The binder covered a largely hydrophobic, mostly helical surface of a metal dependent phosphohydrolase from Desulforamulus reducens, with a few polar side chains among the nonpolar ones. All structures, and all gains and losses in binding described here, were computed rather than measured.

Target sequence: MNQMVLNRAIELIKPCPGLFDHAQDVARLVFNVAGTLGLDTSTLKTAALVHDVGKCTWPKELHIRYPLQPEDLKIIRTHPVIGEKILCDLWPDIPKKIRELVRWHHERPGGLGYPDQLHNPSIEVLVLASCDVFSAITSDRPYRVGTFPISEALMEVAKFAPPQIVAALADAVLKRCVNY

Starting minibinder, 64 residues: SKREERIEELIREHHASARIVFELFRIYNKTTSGLDKKKVYKAAQEEALIIIAILQEIIDLKNQ

The two are predicted to dock like this:
Amino acid sequence: MNQMVLNRAIELIKPCPGLFDHAQDVARLVFNVAGTLGLDTSTLKTAALVHDVGKCTWPKELHIRYPLQPEDLKIIRTHPVIGEKILCDLWPDIPKKIRELVRWHHERPGGLGYPDQLHNPSIEVLVLASCDVFSAITSDRPYRVGTFPISEALMEVAKFAPPQIVAALADAVLKRCVNY
Amino acid sequence: SKREERIEELIREHHASARIVFELFRIYNKTTSGLDKKKVYKAAQEEALIIIAILQEIIDLKNQ
Repeated sequence: MNQMVLNRAIELIKPCPGLFDHAQDVARLVFNVAGTLGLDTSTLKTAALVHDVGKCTWPKELHIRYPLQPEDLKIIRTHPVIGEKILCDLWPDIPKKIRELVRWHHERPGGLGYPDQLHNPSIEVLVLASCDVFSAITSDRPYRVGTFPISEALMEVAKFAPPQIVAALADAVLKRCVNY
Repeated sequence: SKREERIEELIREHHASARIVFELFRIYNKTTSGLDKKKVYKAAQEEALIIIAILQEIIDLKNQ
């Protein structure tokens, strides 16, 4: 069953510092953004929860290292492919769209991402990528100094994301702020 | 309070600008001219930047 696979993937990421909190934050953001844009919220939420499962093979110190070394980038860039493989092993009937979202969540327009240098990543890929970037920039992390302004985080997303995604993400952030 | 009244005004402006972005994207999808598509996309980008500025002002006021 889908839930059993999801639970197994979550158990792989829980020991990694900050990774489960990050996955949950991204899942909440994509749920709202997808809803605003009329996209499949269940698919994007599931992909968000498991998108970083490939990091479960990292040395513990890599999860908290600052500043990153050039050699670290080689390891970091493998996690989408490794994550896809882990999920395919756990979930033989994994929906193609979830598998692709996990593999491609670091793709950027114009072939500027990895692992496949997709020139025109789908809107779902870009939604996941945008929420992932926003969450990474704005979350509390070990060794983080100061807070990153929300506008600067959204401006980083705006460098690659289409404007309707930026607007939907800003709306998701607004809902978070108003309700508190 | 005046601060809360300003925040509610900014929320309305945020939603108004968001509706503009979504309508511009609807137009973008229906537009067949490459030059016209570029103009509409750029207008949507500019409006998205306004949304970001409004949102930051709301957050700043809430943190006072």

The binder's first helix lay against target residues including Gln164, Ala167 and Asp171, while its second ran from target Pro163 to Ile150 and Cys177.

In round 1, following Val21Met and Phe25Trp in the first helix and Ile52Tyr in the second, predicted binding was greatly reduced. The original side chains had covered target Pro163, Gln164 and Leu154, among others. The variant could not be placed reliably, perhaps because the larger replacements crowded the interface.

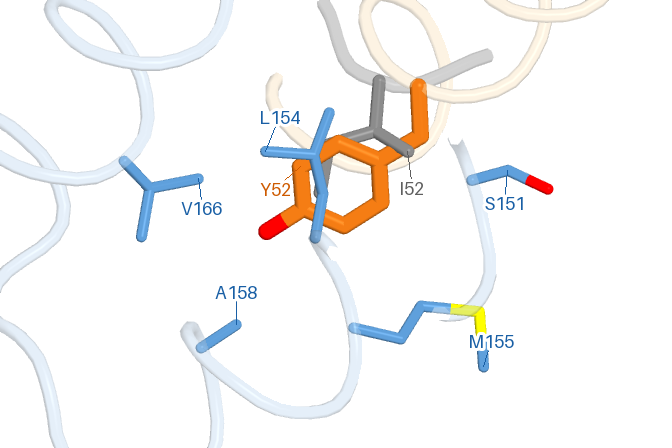
Ile52Tyr near target Ser151, Leu154 and Val166, with the old side chain gray, the new one orange and target residues blue. These views use one predicted model apiece and draw its polar contacts as dashes; the discussion ignores those that don't recur across predictions.

Upon Ile11Met and Ile52Tyr in round 2, the complex was predicted to form far less readily. Binder Ile11 had rested on target Leu174 and Val178. Again no dependable arrangement emerged, casting suspicion on the shared tyrosine, although it was never tested alone.

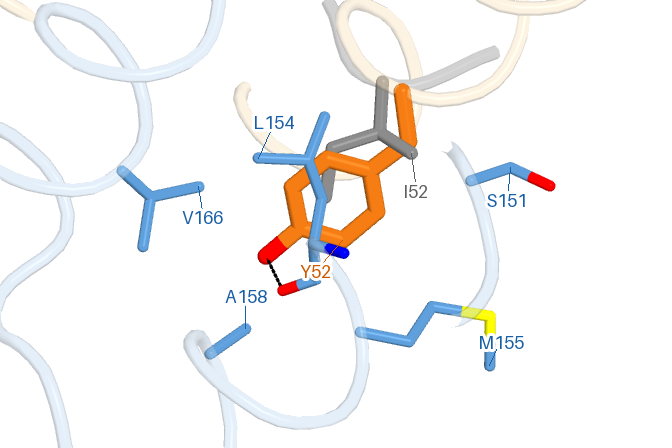
Ile52Tyr beside target Leu154, Met155 and Val166.

With His14Phe and Leu55Tyr in place in round 3, the modelled binder engaged the target far worse than the starting design did. Phe14 kept the histidine's neighbours but could not hydrogen-bond to target Asp171. Tyr55 left target Ala170 for Ile150 and Cys177, and binder Gln56 lost its hydrogen bond to the target Ser151 backbone.

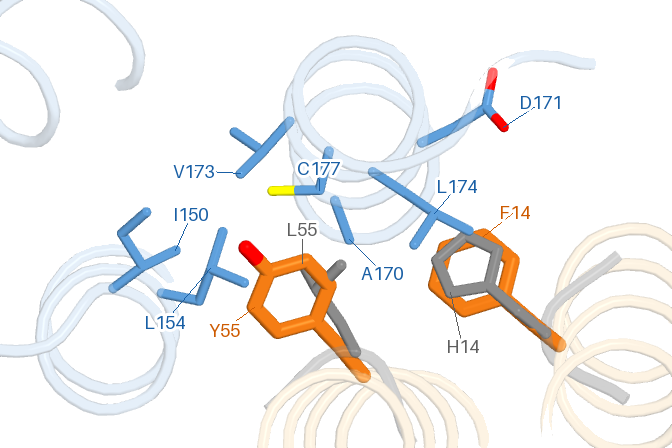
Leu55Tyr and His14Phe with target Ile150, Asp171 and Leu174.

For the Ala44Leu and Ile51Phe variant of round 4, the computed verdict was a severely impaired binder. These second-helix positions had met target Pro163 and Ala167, respectively. No trustworthy complex was obtained, possibly for lack of room.

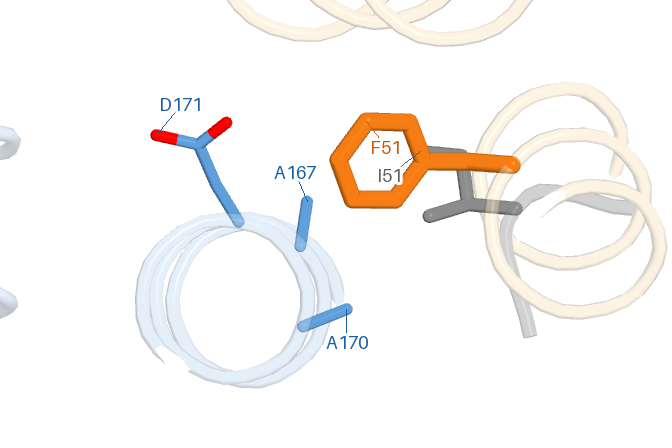
Ile51Phe near target Ala167, Ala170 and Asp171.

When the first helix took on Ala18Leu and Arg19Lys in round 5, the result was a predicted improvement in binding. Unlike the alanine, Leu18 settled against target Ala167 and Asp171, and binder His14 gained a hydrogen bond to that aspartate. Position 19 made no lasting contact before or after, so leucine was the likelier contributor. Both mutations were carried forward.

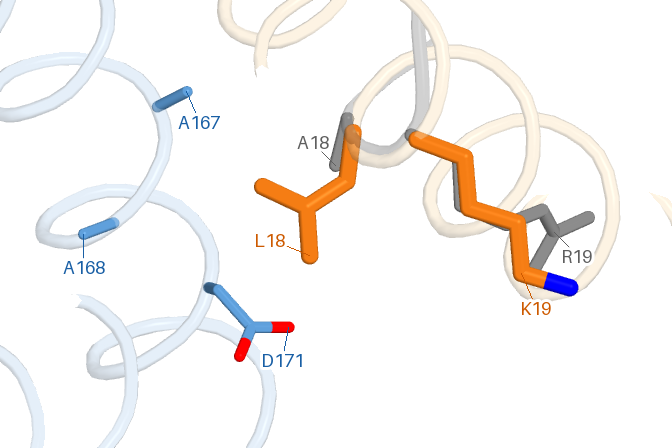
Ala18Leu and Arg19Lys with target Ala167, Ala168 and Asp171.

Following Leu18Phe, Ala44Val and Leu55Gln in round 6, predicted binding fell sharply, and the binder's placement became uncertain. Leu55 had lain among target Ile150, Ala170, Val173 and Leu174, a nonpolar patch that would presumably suit glutamine poorly, though the other mutations may also have mattered.

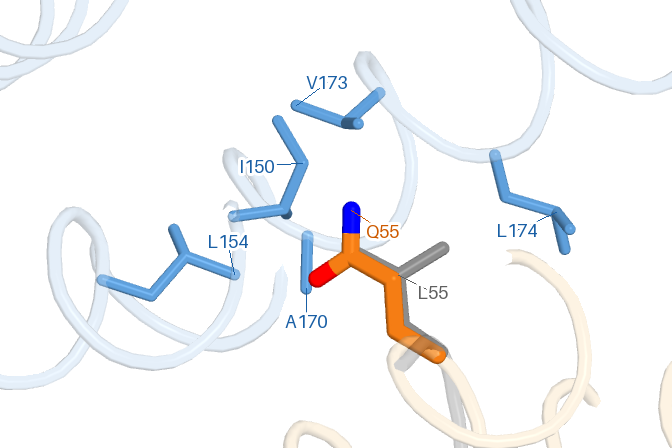
Leu55Gln, laid onto the earlier design's pose, near target Ile150, Val173 and Leu174.

Upon Tyr41Ser and Gln45Arg in round 7, the complex was expected to form less readily. Both original second-helix residues had pressed against target Pro163. Ser41 only grazed it, and Arg45 merely brushed it along with target Ala158 and Ala161, suggesting that useful cover of the proline had been lost.

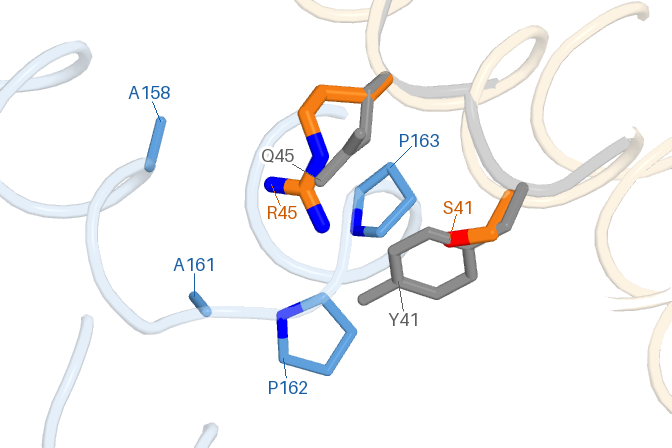
Gln45Arg and Tyr41Ser near target Ala158, Ala161 and Pro163.

With Leu18Tyr and Ile59Leu in round 8, predicted engagement was worse than for the best design so far. Tyr18 still met target Ala167 and Asp171, and Leu59 still met target Ile150 and Cys177. Binder Leu55 lost target Ile150, but other contacts appeared, leaving no clear explanation.

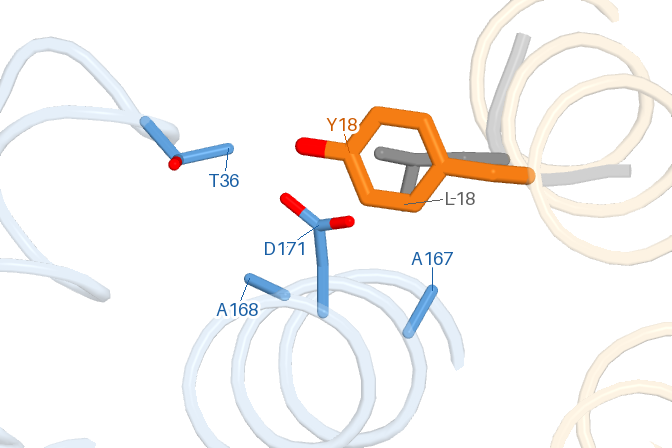
Leu18Tyr beside target Thr36, Ala167 and Asp171.

The round 9 variant, with Tyr41Ile and Ile58Met in the second helix, was computed to be a much poorer binder. The new side chains retained target Pro163 and Leu174, respectively. Binder Leu55 again parted from target Ile150, which hardly accounted for so large a decline.

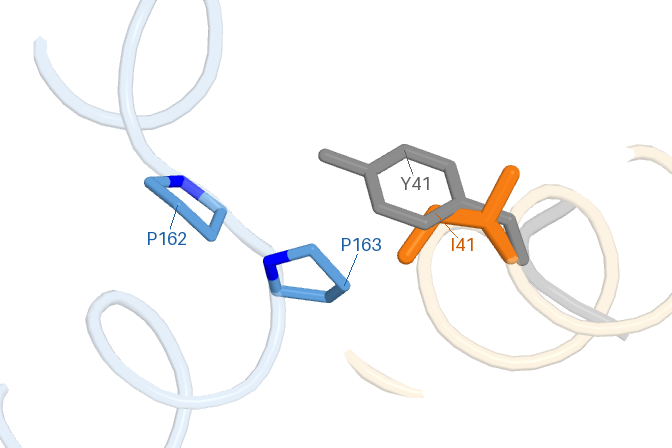
Tyr41Ile beside target Pro162 and Pro163.

Introducing Leu49Tyr, Leu55Phe and Gln56Glu in round 10 resulted in weaker predicted binding. Tyr49 kept target Met155 and added Ala158, while Phe55 exchanged target Ala170 for Leu154. Glu56 stayed against target Ser151 without the glutamine's hydrogen bonds. A carboxylate cannot donate such bonds, which may have contributed.

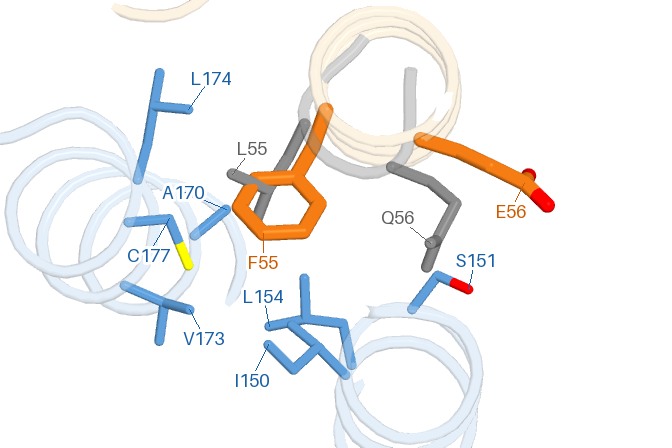
Leu55Phe and Gln56Glu with target Ile150, Ser151 and Leu154.

Following Glu13Leu and Phe25Asn in round 11, predicted binding was enhanced. In the first helix, Phe25 had simply leaned on target Gln164, whereas Asn25 also hydrogen-bonded to it, plausibly a better match for a polar partner. Binder Val21 regained target Pro163, and neither residue at position 13 made a persistent contact. Both mutations were kept.

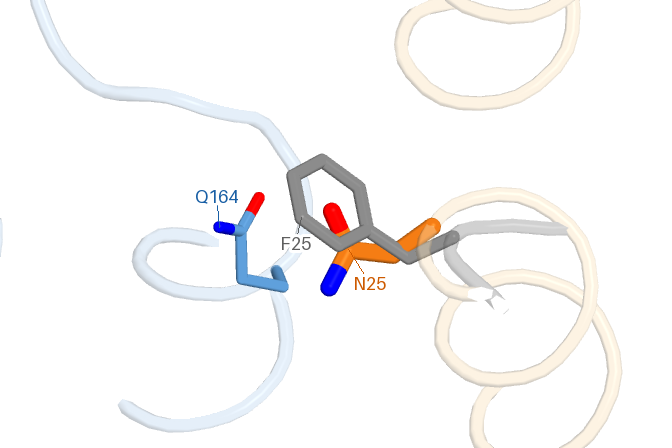
Phe25Asn beside target Gln164.

Upon His14Glu, Ala44Tyr and Ile51Met in round 12, the modelled complex formed far less readily. Glu14 replaced the hydrogen bond to target Asp171 with a nearby like charge, probably a repulsive one. Tyr44 bonded to the backbone of target Gln164, but binder Asn25 lost its hold on that residue. Met51 remained on target Ala167.

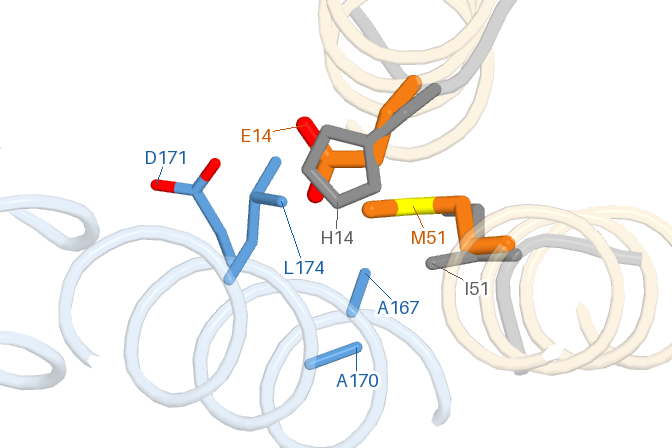
His14Glu and Ile51Met with target Ala167, Asp171 and Leu174.

With Leu35Lys, Ala48Val and Ile59Val in the second helix in round 13, the target was predicted to be engaged better than by the best design so far. Val48 kept the alanine's contacts with target Pro163 and Val166, perhaps filling that space more fully. Val59 retained target Ile150 but not Cys177, and position 35 had no stable contact either way. The Asn25 hydrogen bond and some packing disappeared, so contacts alone did not explain the gain. All three mutations were retained.

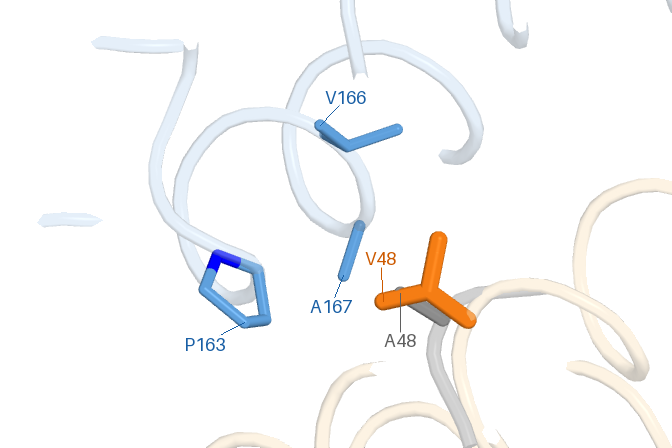
Ala48Val near target Pro163, Val166 and Ala167.

For His15Asn and Leu55Phe in round 14, the computed verdict was an impaired binder. Position 15 remained at the fringe of the interface. Phe55 lacked the leucine's contact with target Ala170, binder Gln56 lost its bond to the target Ser151 backbone, and binder Val59 left target Ile150, suggesting that the ring disturbed its neighbours.

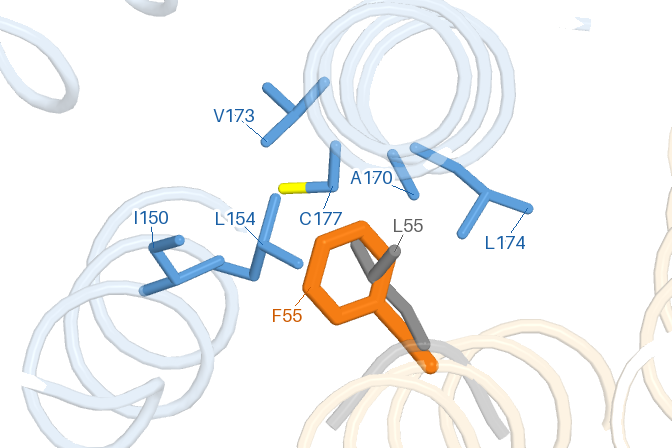
Leu55Phe among target Ile150, Ala170, Val173 and Leu174.

When the binder took on Val48His, Leu55Ile and Gln56Leu in round 15, the result was a large predicted loss of binding. No reliable complex was available to explain it. However, leucine could not reproduce the glutamine's hydrogen bonds to target Ile150 and Ser151, and histidine may have been too bulky or polar for target Pro163 and Val166.

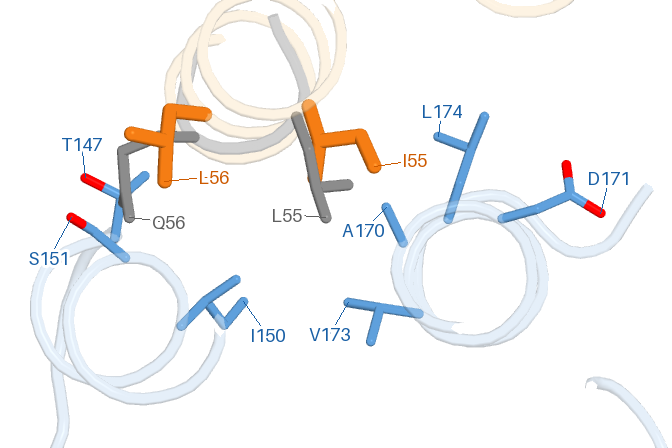
Leu55Ile and Gln56Leu with target Ile150, Ser151 and Leu174.

The best design overall came from round 13 and was predicted to bind far better than the starting design. It carried Glu13Leu, Ala18Leu, Arg19Lys, Phe25Asn, Leu35Lys, Ala48Val and Ile59Val.

Final sequence: SKREERIEELIRLHHASLKIVFELNRIYNKTTSGKDKKKVYKAAQEEVLIIIAILQEIVDLKNQ

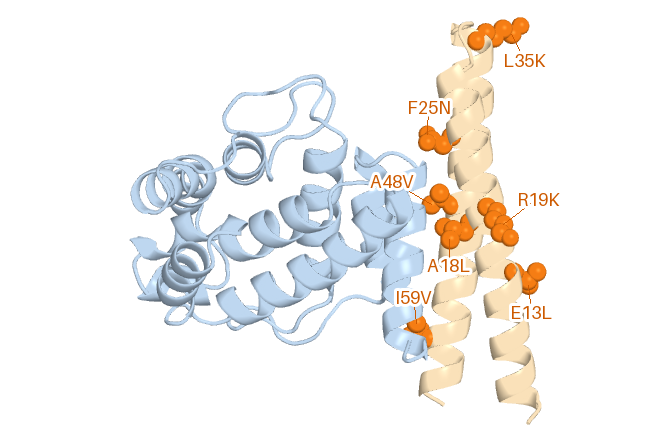
The final complex, with the target pale blue, the binder pale orange and side chains that differ from the start as orange spheres.

Because mutations always came in groups, preferences at single positions remained inferences. The predictions favored an aliphatic core of moderate size: binder Leu18 on target Ala167, Val48 on target Pro163 and Val166, Ile52 on target Leu154, and Leu55 among target Ile150, Ala170, Val173 and Leu174. Binder Val21, Tyr41 and a small Ala44 further covered the proline, while Phe22 rested on target Thr36 and Leu37. Around this core, the predictions favored neutral polar partners: binder His14 for target Asp171, Asn25 for target Gln164, and Gln56 for target Ser151 and the adjoining backbone. They disfavored variants with aromatic rings at binder positions 18, 51, 52 or 55, larger residues at 44, replacements for Tyr41, or acidic or nonpolar side chains at 14 or 56.